# Designing a minibinder against adenylate kinase

A tryptophan, with its broad indole ring, stands out on a mostly helical surface of adenylate kinase from the Parcubacteria group. The site mixes hydrophobic and charged side chains, and an 89-residue minibinder faces it with its second and third helices.

Target sequence: MIPKATTLMFLGRSGSGKDTQIEMLMKRPDFAGAIETNTGNMLREMAKKESILGKKVKEILETGGLMPGWLSFTAWESYLIDKAKGDEILFTAGSPRRMEEAELEDKALEFLGRPKPVGVYISVSREEAKKRLLLRKRGDDTEESIENRLSWFDENVLPIAEHYRKEGRLIEVDGEGSQEEVFGRLQKGIEDYFSNK

Starting binder: SAAEAFQRQVDRDLDGLAERAAARDGSPATQELVLMIETFHWVHSRHLGRNLAELRRRGASEEEVLALLRFKGLFVEFFKQYFSELIAQ

A model of the two together, with the target as the first chain:
């Protein structure tokens, strides 16, 4: 059983299937009260606004660039401000993307009286991620933007997974195979992690 | 109301922090810090407004409103401390 006030930070390359896995978890009865925060969705909504900030966000998203850490953090916290009211379980996708963001999220959750977050790293090879993204391009996807996103993940997000691992706060999930196979591994990984406290 | 008093205090605190940040110098780093504070202020105010409107729409109790304000207050205090530290650098 997952403790109250647990925060799971889902890490994985674009194309790793992490959003699908979160959707599948959210269908479980024991997660009925959980809140999903999706930083990418908030950033995409910001990009639609006719403003200087919106134009900047749109440009970065269209090139597959990496947002400034403070902006990504603001998007993440806006979901908490909007959604969380107490000790709900939180699922986060699309954050952290930089070490500074991960450190701020740790501090913010502790300040709120919640445990530090647990990373959930759903791994696929860069080649498999690229293949999946090319098959199902989103409206803002180009081959260039896909390549940029894969590159900044390797440079910025993998060190965050290592940070969580060193602190004993990482669940690693092999993301290769069918959605059902990955979901089975995900569920076992979560159960194993929390049965040891 | 408690919600109006809460928002007025947030406005005073964050406006004061933005002024303190701007007073540092005219550097790009200072301008970014001011933008960070103003962005948080704007986001917080919009989301609190939406949360309160939803609570009012469904007839929420005063206790539910106060619980929301207490939770938002903890988050605001975290950011005030964070911004204060950045200003002092």

All structures and binding outcomes here are computational estimates, and none has been measured. Mutations always refer to the binder, and each design is compared with the running best, initially the starting binder.

## 1. M36Y+F78I

What happens with M36Y in helix 2 and F78I in helix 3?

Result: The modelled interface deteriorates. Binder Met36 originally rests against target Trp70, and binder Phe78 against target Phe73, Lys107, Ala108 and Phe111. The variant cannot be placed reliably, so its contacts are unknown and neither mutation can be singled out.

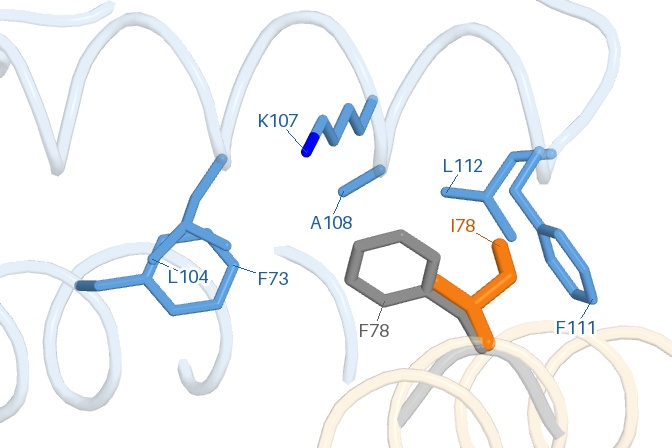
F78I overlaid on the earlier pose, with the old side chain gray, the new one orange, and target residues including Phe73 and Phe111 blue. Throughout, dashed lines are the polar contacts of just the one model drawn; the text goes by what most predictions agree on, which may be fewer bonds.

## 2. F78L

How does F78L fare alone?

Result: The modelled interface deteriorates, and no dependable pose emerges. Leucine is hydrophobic but lacks a flat ring, which suggests that the patch between target Phe73 and Phe111 needs a particular shape as well as a nonpolar partner.

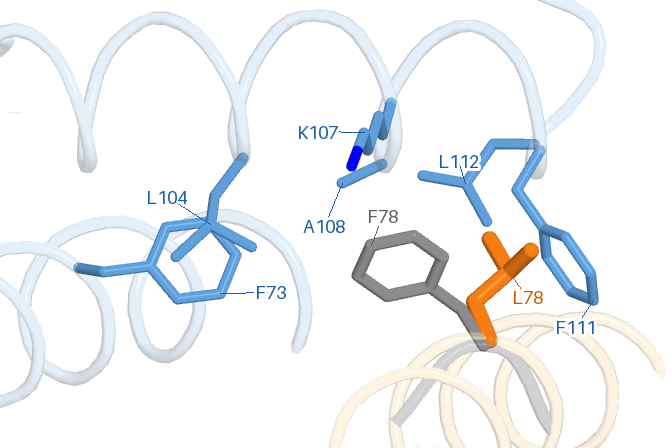
F78L overlaid on the earlier pose, among target Phe73, Lys107, Ala108 and Phe111.

## 3. H47R+F78M

What follows from pairing H47R in helix 2 with F78M?

Result: With this pair, the modelled interface deteriorates. The binder gives up His47, which lies against target Ser78 and Asp82, along with its Phe78 ring. Flexible methionine may be a poor substitute for that ring, but the pose is uncertain and the arginine could also be responsible.

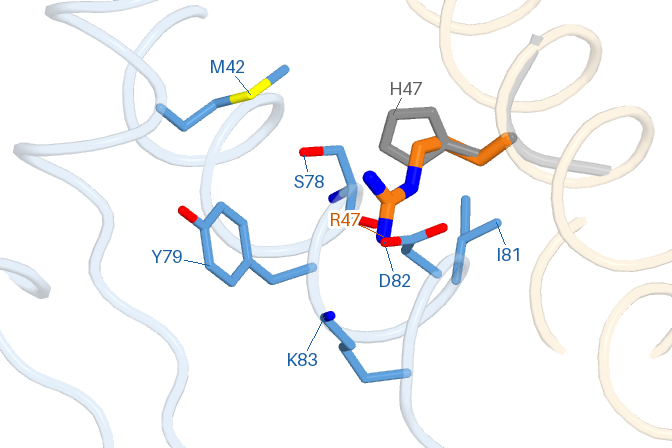
H47R overlaid on the earlier pose, near target Ser78, Ile81 and Asp82.

## 4. F71V+F78I

How does helix 3 respond to F71V+F78I?

Result: The modelled interface deteriorates. In the running best, binder Phe71 touches target Ala84 and Leu112. Replacing two rings with smaller, branched side chains probably removes packing, though there is no trustworthy pose to confirm it.

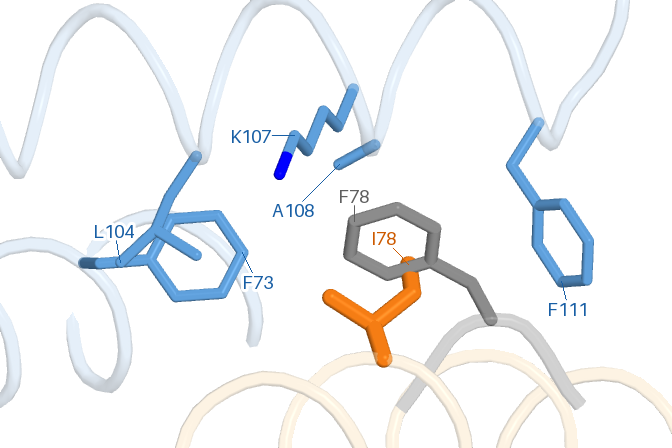
F78I beside target Phe73, Leu104 and Phe111.

## 5. K72W+F79H

What is the effect of K72W+F79H, both in helix 3?

Result: The modelled interface improves, and this becomes the running best. Binder His79 keeps the phenylalanine's contact with target Phe73 and adds a hydrogen bond to target Glu77. Binder Trp72, like the lysine before it, touches target Ile81 and hydrogen-bonds to its backbone. Giving the glutamate a polar partner plausibly helps, but the two mutations are not separated.

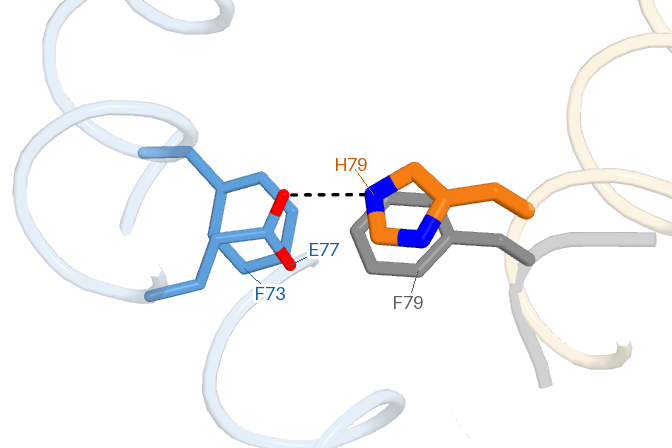
F79H with target Phe73 and Glu77.

## 6. Q81R

What does Q81R do, further along helix 3?

Result: The modelled interface is essentially unchanged, and the mutation is not kept. Binder Gln81 leans on target Phe111, whereas arginine only grazes it. Elsewhere, binder Phe71 gains contact with target Lys85, perhaps offsetting the loss.

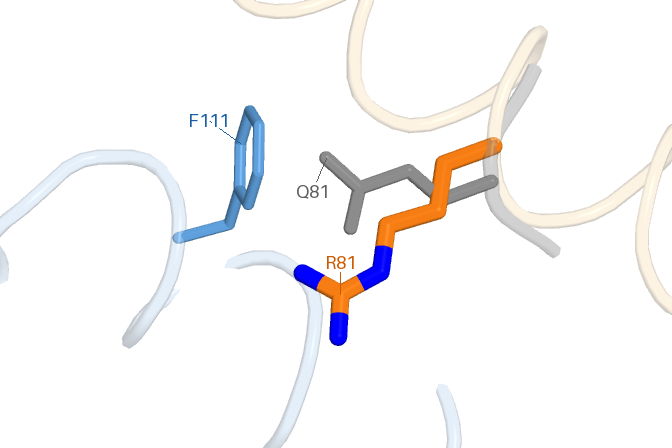
Q81R next to target Phe111.

## 7. W42D+Q81Y

How does W42D in helix 2 fare alongside Q81Y?

Result: The modelled interface deteriorates, leaving the binder without a clear placement. Binder Trp42 lies against target Lys49 in the running best. Aspartate could in principle attract that lysine but offers far less packing surface. The tyrosine's share in the outcome is unknown.

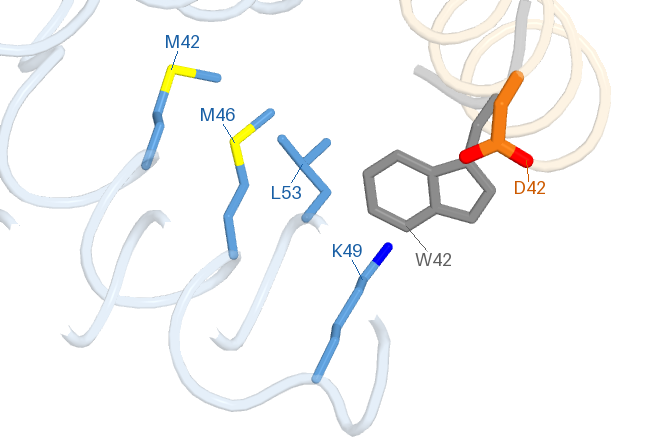
W42D among target Met42, Met46, Lys49 and Leu53.

## 8. F40Q+N51D

What happens when helix 2 carries F40Q+N51D?

Result: Here the modelled interface deteriorates. Binder Gln40 replaces ring packing against target Glu77 with hydrogen bonds to target Thr74 and Glu77. However, binder Asn51 hydrogen-bonds to target Asp82, and its replacement puts two negative charges together. That repulsion may outweigh the new bonds.

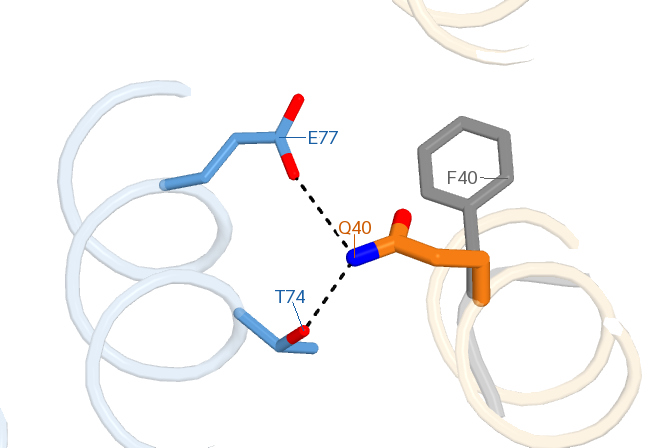
F40Q with target Thr74 and Glu77.

## 9. F78Y

What does adding a hydroxyl through F78Y do?

Result: The modelled interface deteriorates. Binder Tyr78 still meets target Phe111 but loses Phe73, Lys107 and Ala108, and binder Trp72 loses its backbone hydrogen bond to target Ile81. The patch seems to accommodate the longer, more polar side chain poorly.

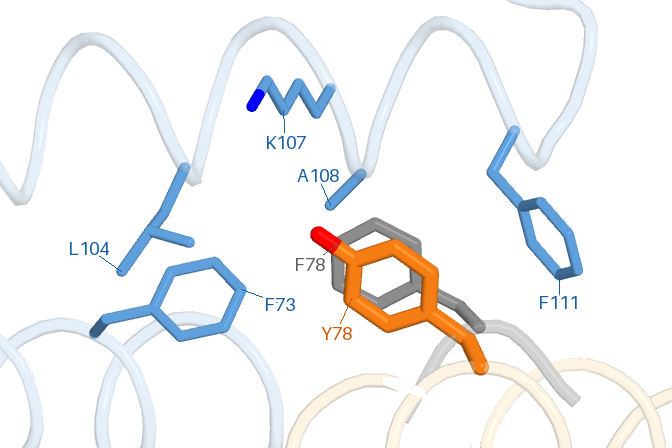
F78Y among target Phe73, Lys107, Ala108 and Phe111.

## 10. E32Y

How does E32Y, early in helix 2, compare?

Result: This mutation makes the modelled interface deteriorate. Tyrosine touches and hydrogen-bonds to target Trp70 just as glutamate does, so its own contacts do not explain the outcome. Binder Leu35 loses contact with Trp70, and binder Phe40 with target Glu77, hinting that the bulkier residue shifts the helix.

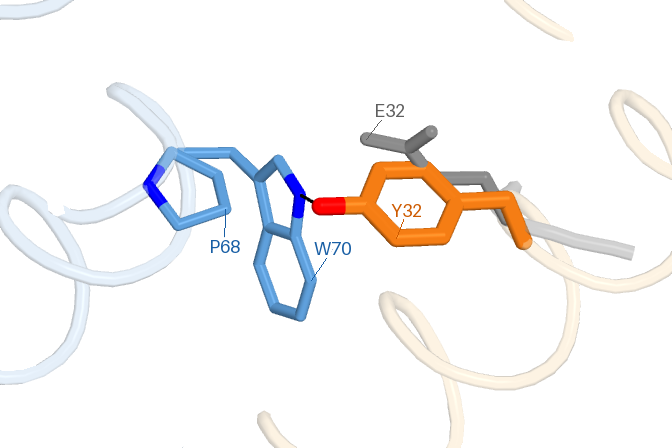
E32Y beside target Pro68 and Trp70.

## 11. E32D+F78S

What comes of shortening two side chains with E32D+F78S?

Result: The modelled interface deteriorates sharply, with no reliable pose. Serine probably leaves the patch around target Phe73 and Phe111 unfilled, while aspartate may fall short of target Trp70. Their separate effects are unknown.

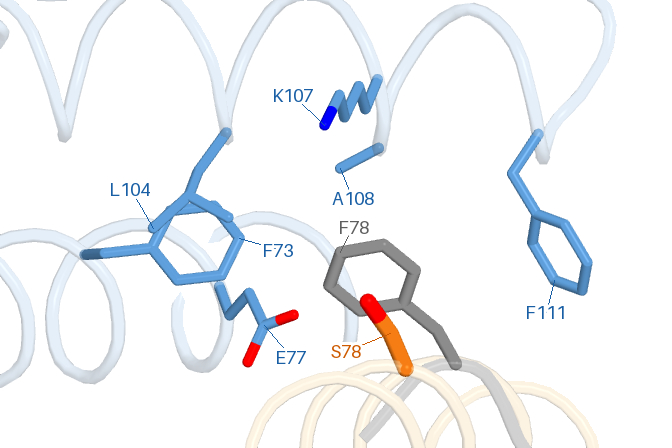
F78S with target residues including Phe73, Ala108 and Phe111.

## 12. L35A

What is the effect of L35A in helix 2?

Result: The modelled interface deteriorates. Binder Leu35 sits against target Trp70, and the alanine variant cannot be positioned with confidence. A methyl group is probably too small to supply the same packing.

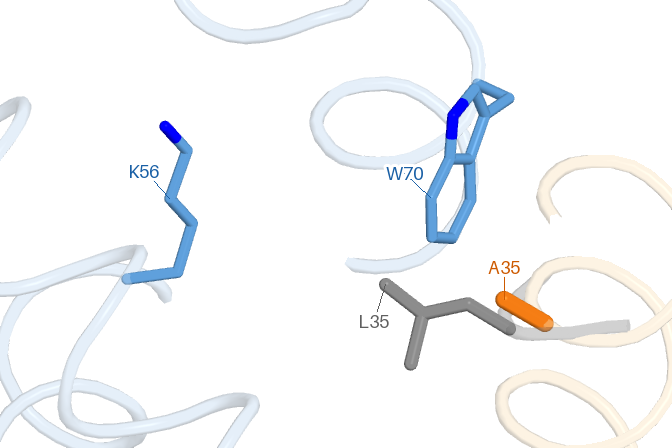
L35A near target Lys56 and Trp70.

## 13. M36Q+H44F

How does helix 2 respond to M36Q+H44F?

Result: The modelled interface improves greatly, and both mutations join the running best. Binder Gln36 preserves methionine's contact with target Trp70, while binder Phe44 settles against target Ile81, which histidine hardly reaches. Salt bridges appear from binder Glu32 to target Lys56 and from binder Arg50 to target Asp82, although binder His47 loses a hydrogen bond to Asp82. Covering the isoleucine is a plausible benefit, but neither mutation is tested alone.

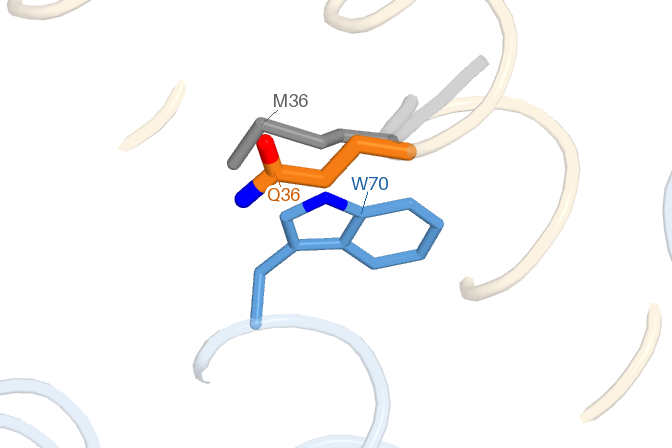
M36Q against target Trp70.

## 14. W72K

What happens when W72K restores the original lysine?

Result: The modelled interface improves, giving a new running best. Binder Lys72 keeps the hydrogen bond to the backbone of target Ile81 without the tryptophan's packing, so the contacts do not account for the gain. This points toward F79H as the useful part of design 5, although the surrounding sequence now differs.

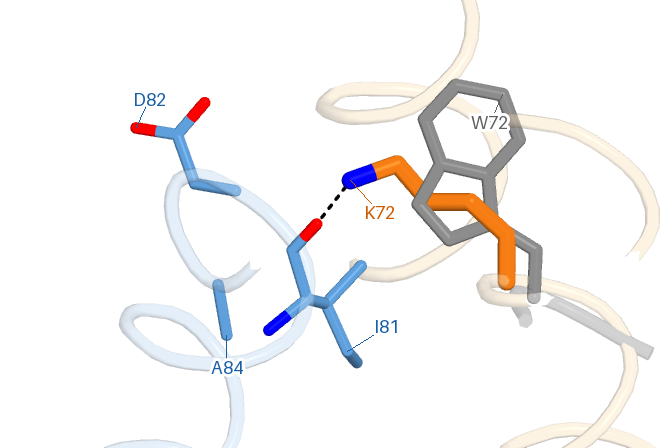
W72K near target Ile81, Asp82 and Ala84.

## 15. R46G+H79N

What follows from R46G in helix 2 together with H79N?

Result: The modelled interface holds about level, so the running best stays. Glycine removes binder Arg46's salt bridge to target Glu45. Binder Asn79 loses histidine's packing against target Phe73 and Glu77 but retains the hydrogen bond to Glu77, suggesting that this bond may matter more than the ring.

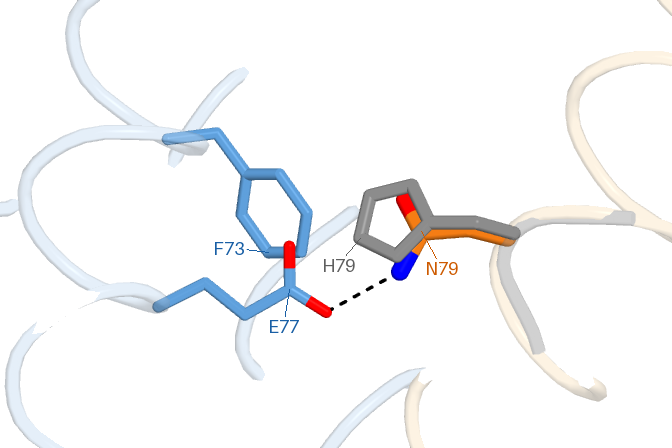
H79N with target Phe73 and Glu77.

## 16. E32W+H79K

How does the binder fare with E32W+H79K?

Result: The modelled interface deteriorates severely. Binder Trp32 touches target Lys56 and Trp70 but forfeits glutamate's salt bridge and hydrogen bond to them. Binder Lys79 forms a salt bridge with target Glu77 while losing target Phe73. Helix 2 also sheds contacts with target Ile52, Leu53 and Thr74. Either mutation, or both, could be responsible.

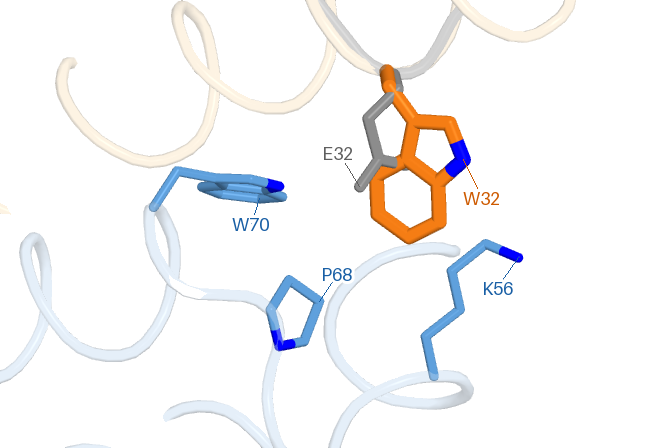
E32W beside target Lys56, Pro68 and Trp70.

## The overall best design

Design 14 is the overall best. It differs from the start by M36Q+H44F+F79H, and its modelled interface is greatly improved and confidently predicted.

Final binder: SAAEAFQRQVDRDLDGLAERAAARDGSPATQELVLQIETFHWVFSRHLGRNLAELRRRGASEEEVLALLRFKGLFVEFHKQYFSELIAQ

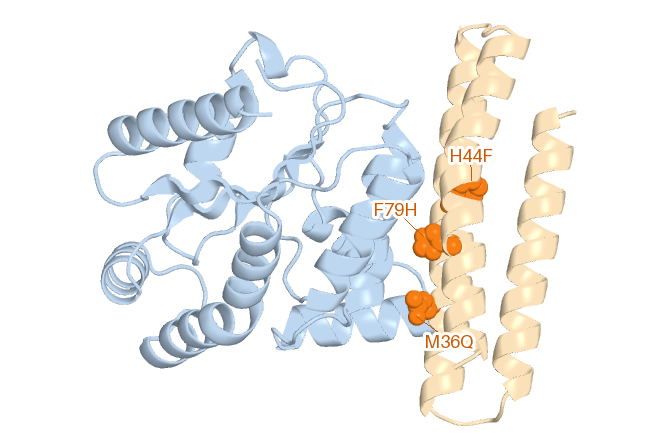
The final complex, with the target pale blue, the binder pale orange, and side chains that differ from the start as orange spheres.

## What this target wants from a binder

The predictions favor phenylalanine at binder position 78, against target Phe73, Lys107, Ala108 and Phe111. Leucine and tyrosine each do worse there, as does every double mutation that replaces it.

Around target Trp70, they favor a substantial hydrophobic side chain such as binder Leu35, together with binder Glu32, which hydrogen-bonds to the tryptophan and pairs with target Lys56. Binder Gln36 on Trp70 and binder Phe44 on target Ile81 are favored as a pair.

The target's polar groups appear to suit hydrogen-bonding partners: binder His79, or perhaps asparagine, for target Glu77, and binder Asn51 for target Asp82. At the backbone of target Ile81, binder Lys72 is preferred to tryptophan.

The predictions argue against trimming binder Leu35 or placing a bulky aromatic at binder position 32. Less certainly, since the evidence comes from paired mutations, they also discourage shrinking binder Trp42 or Phe71 and setting a negative charge beside target Asp82.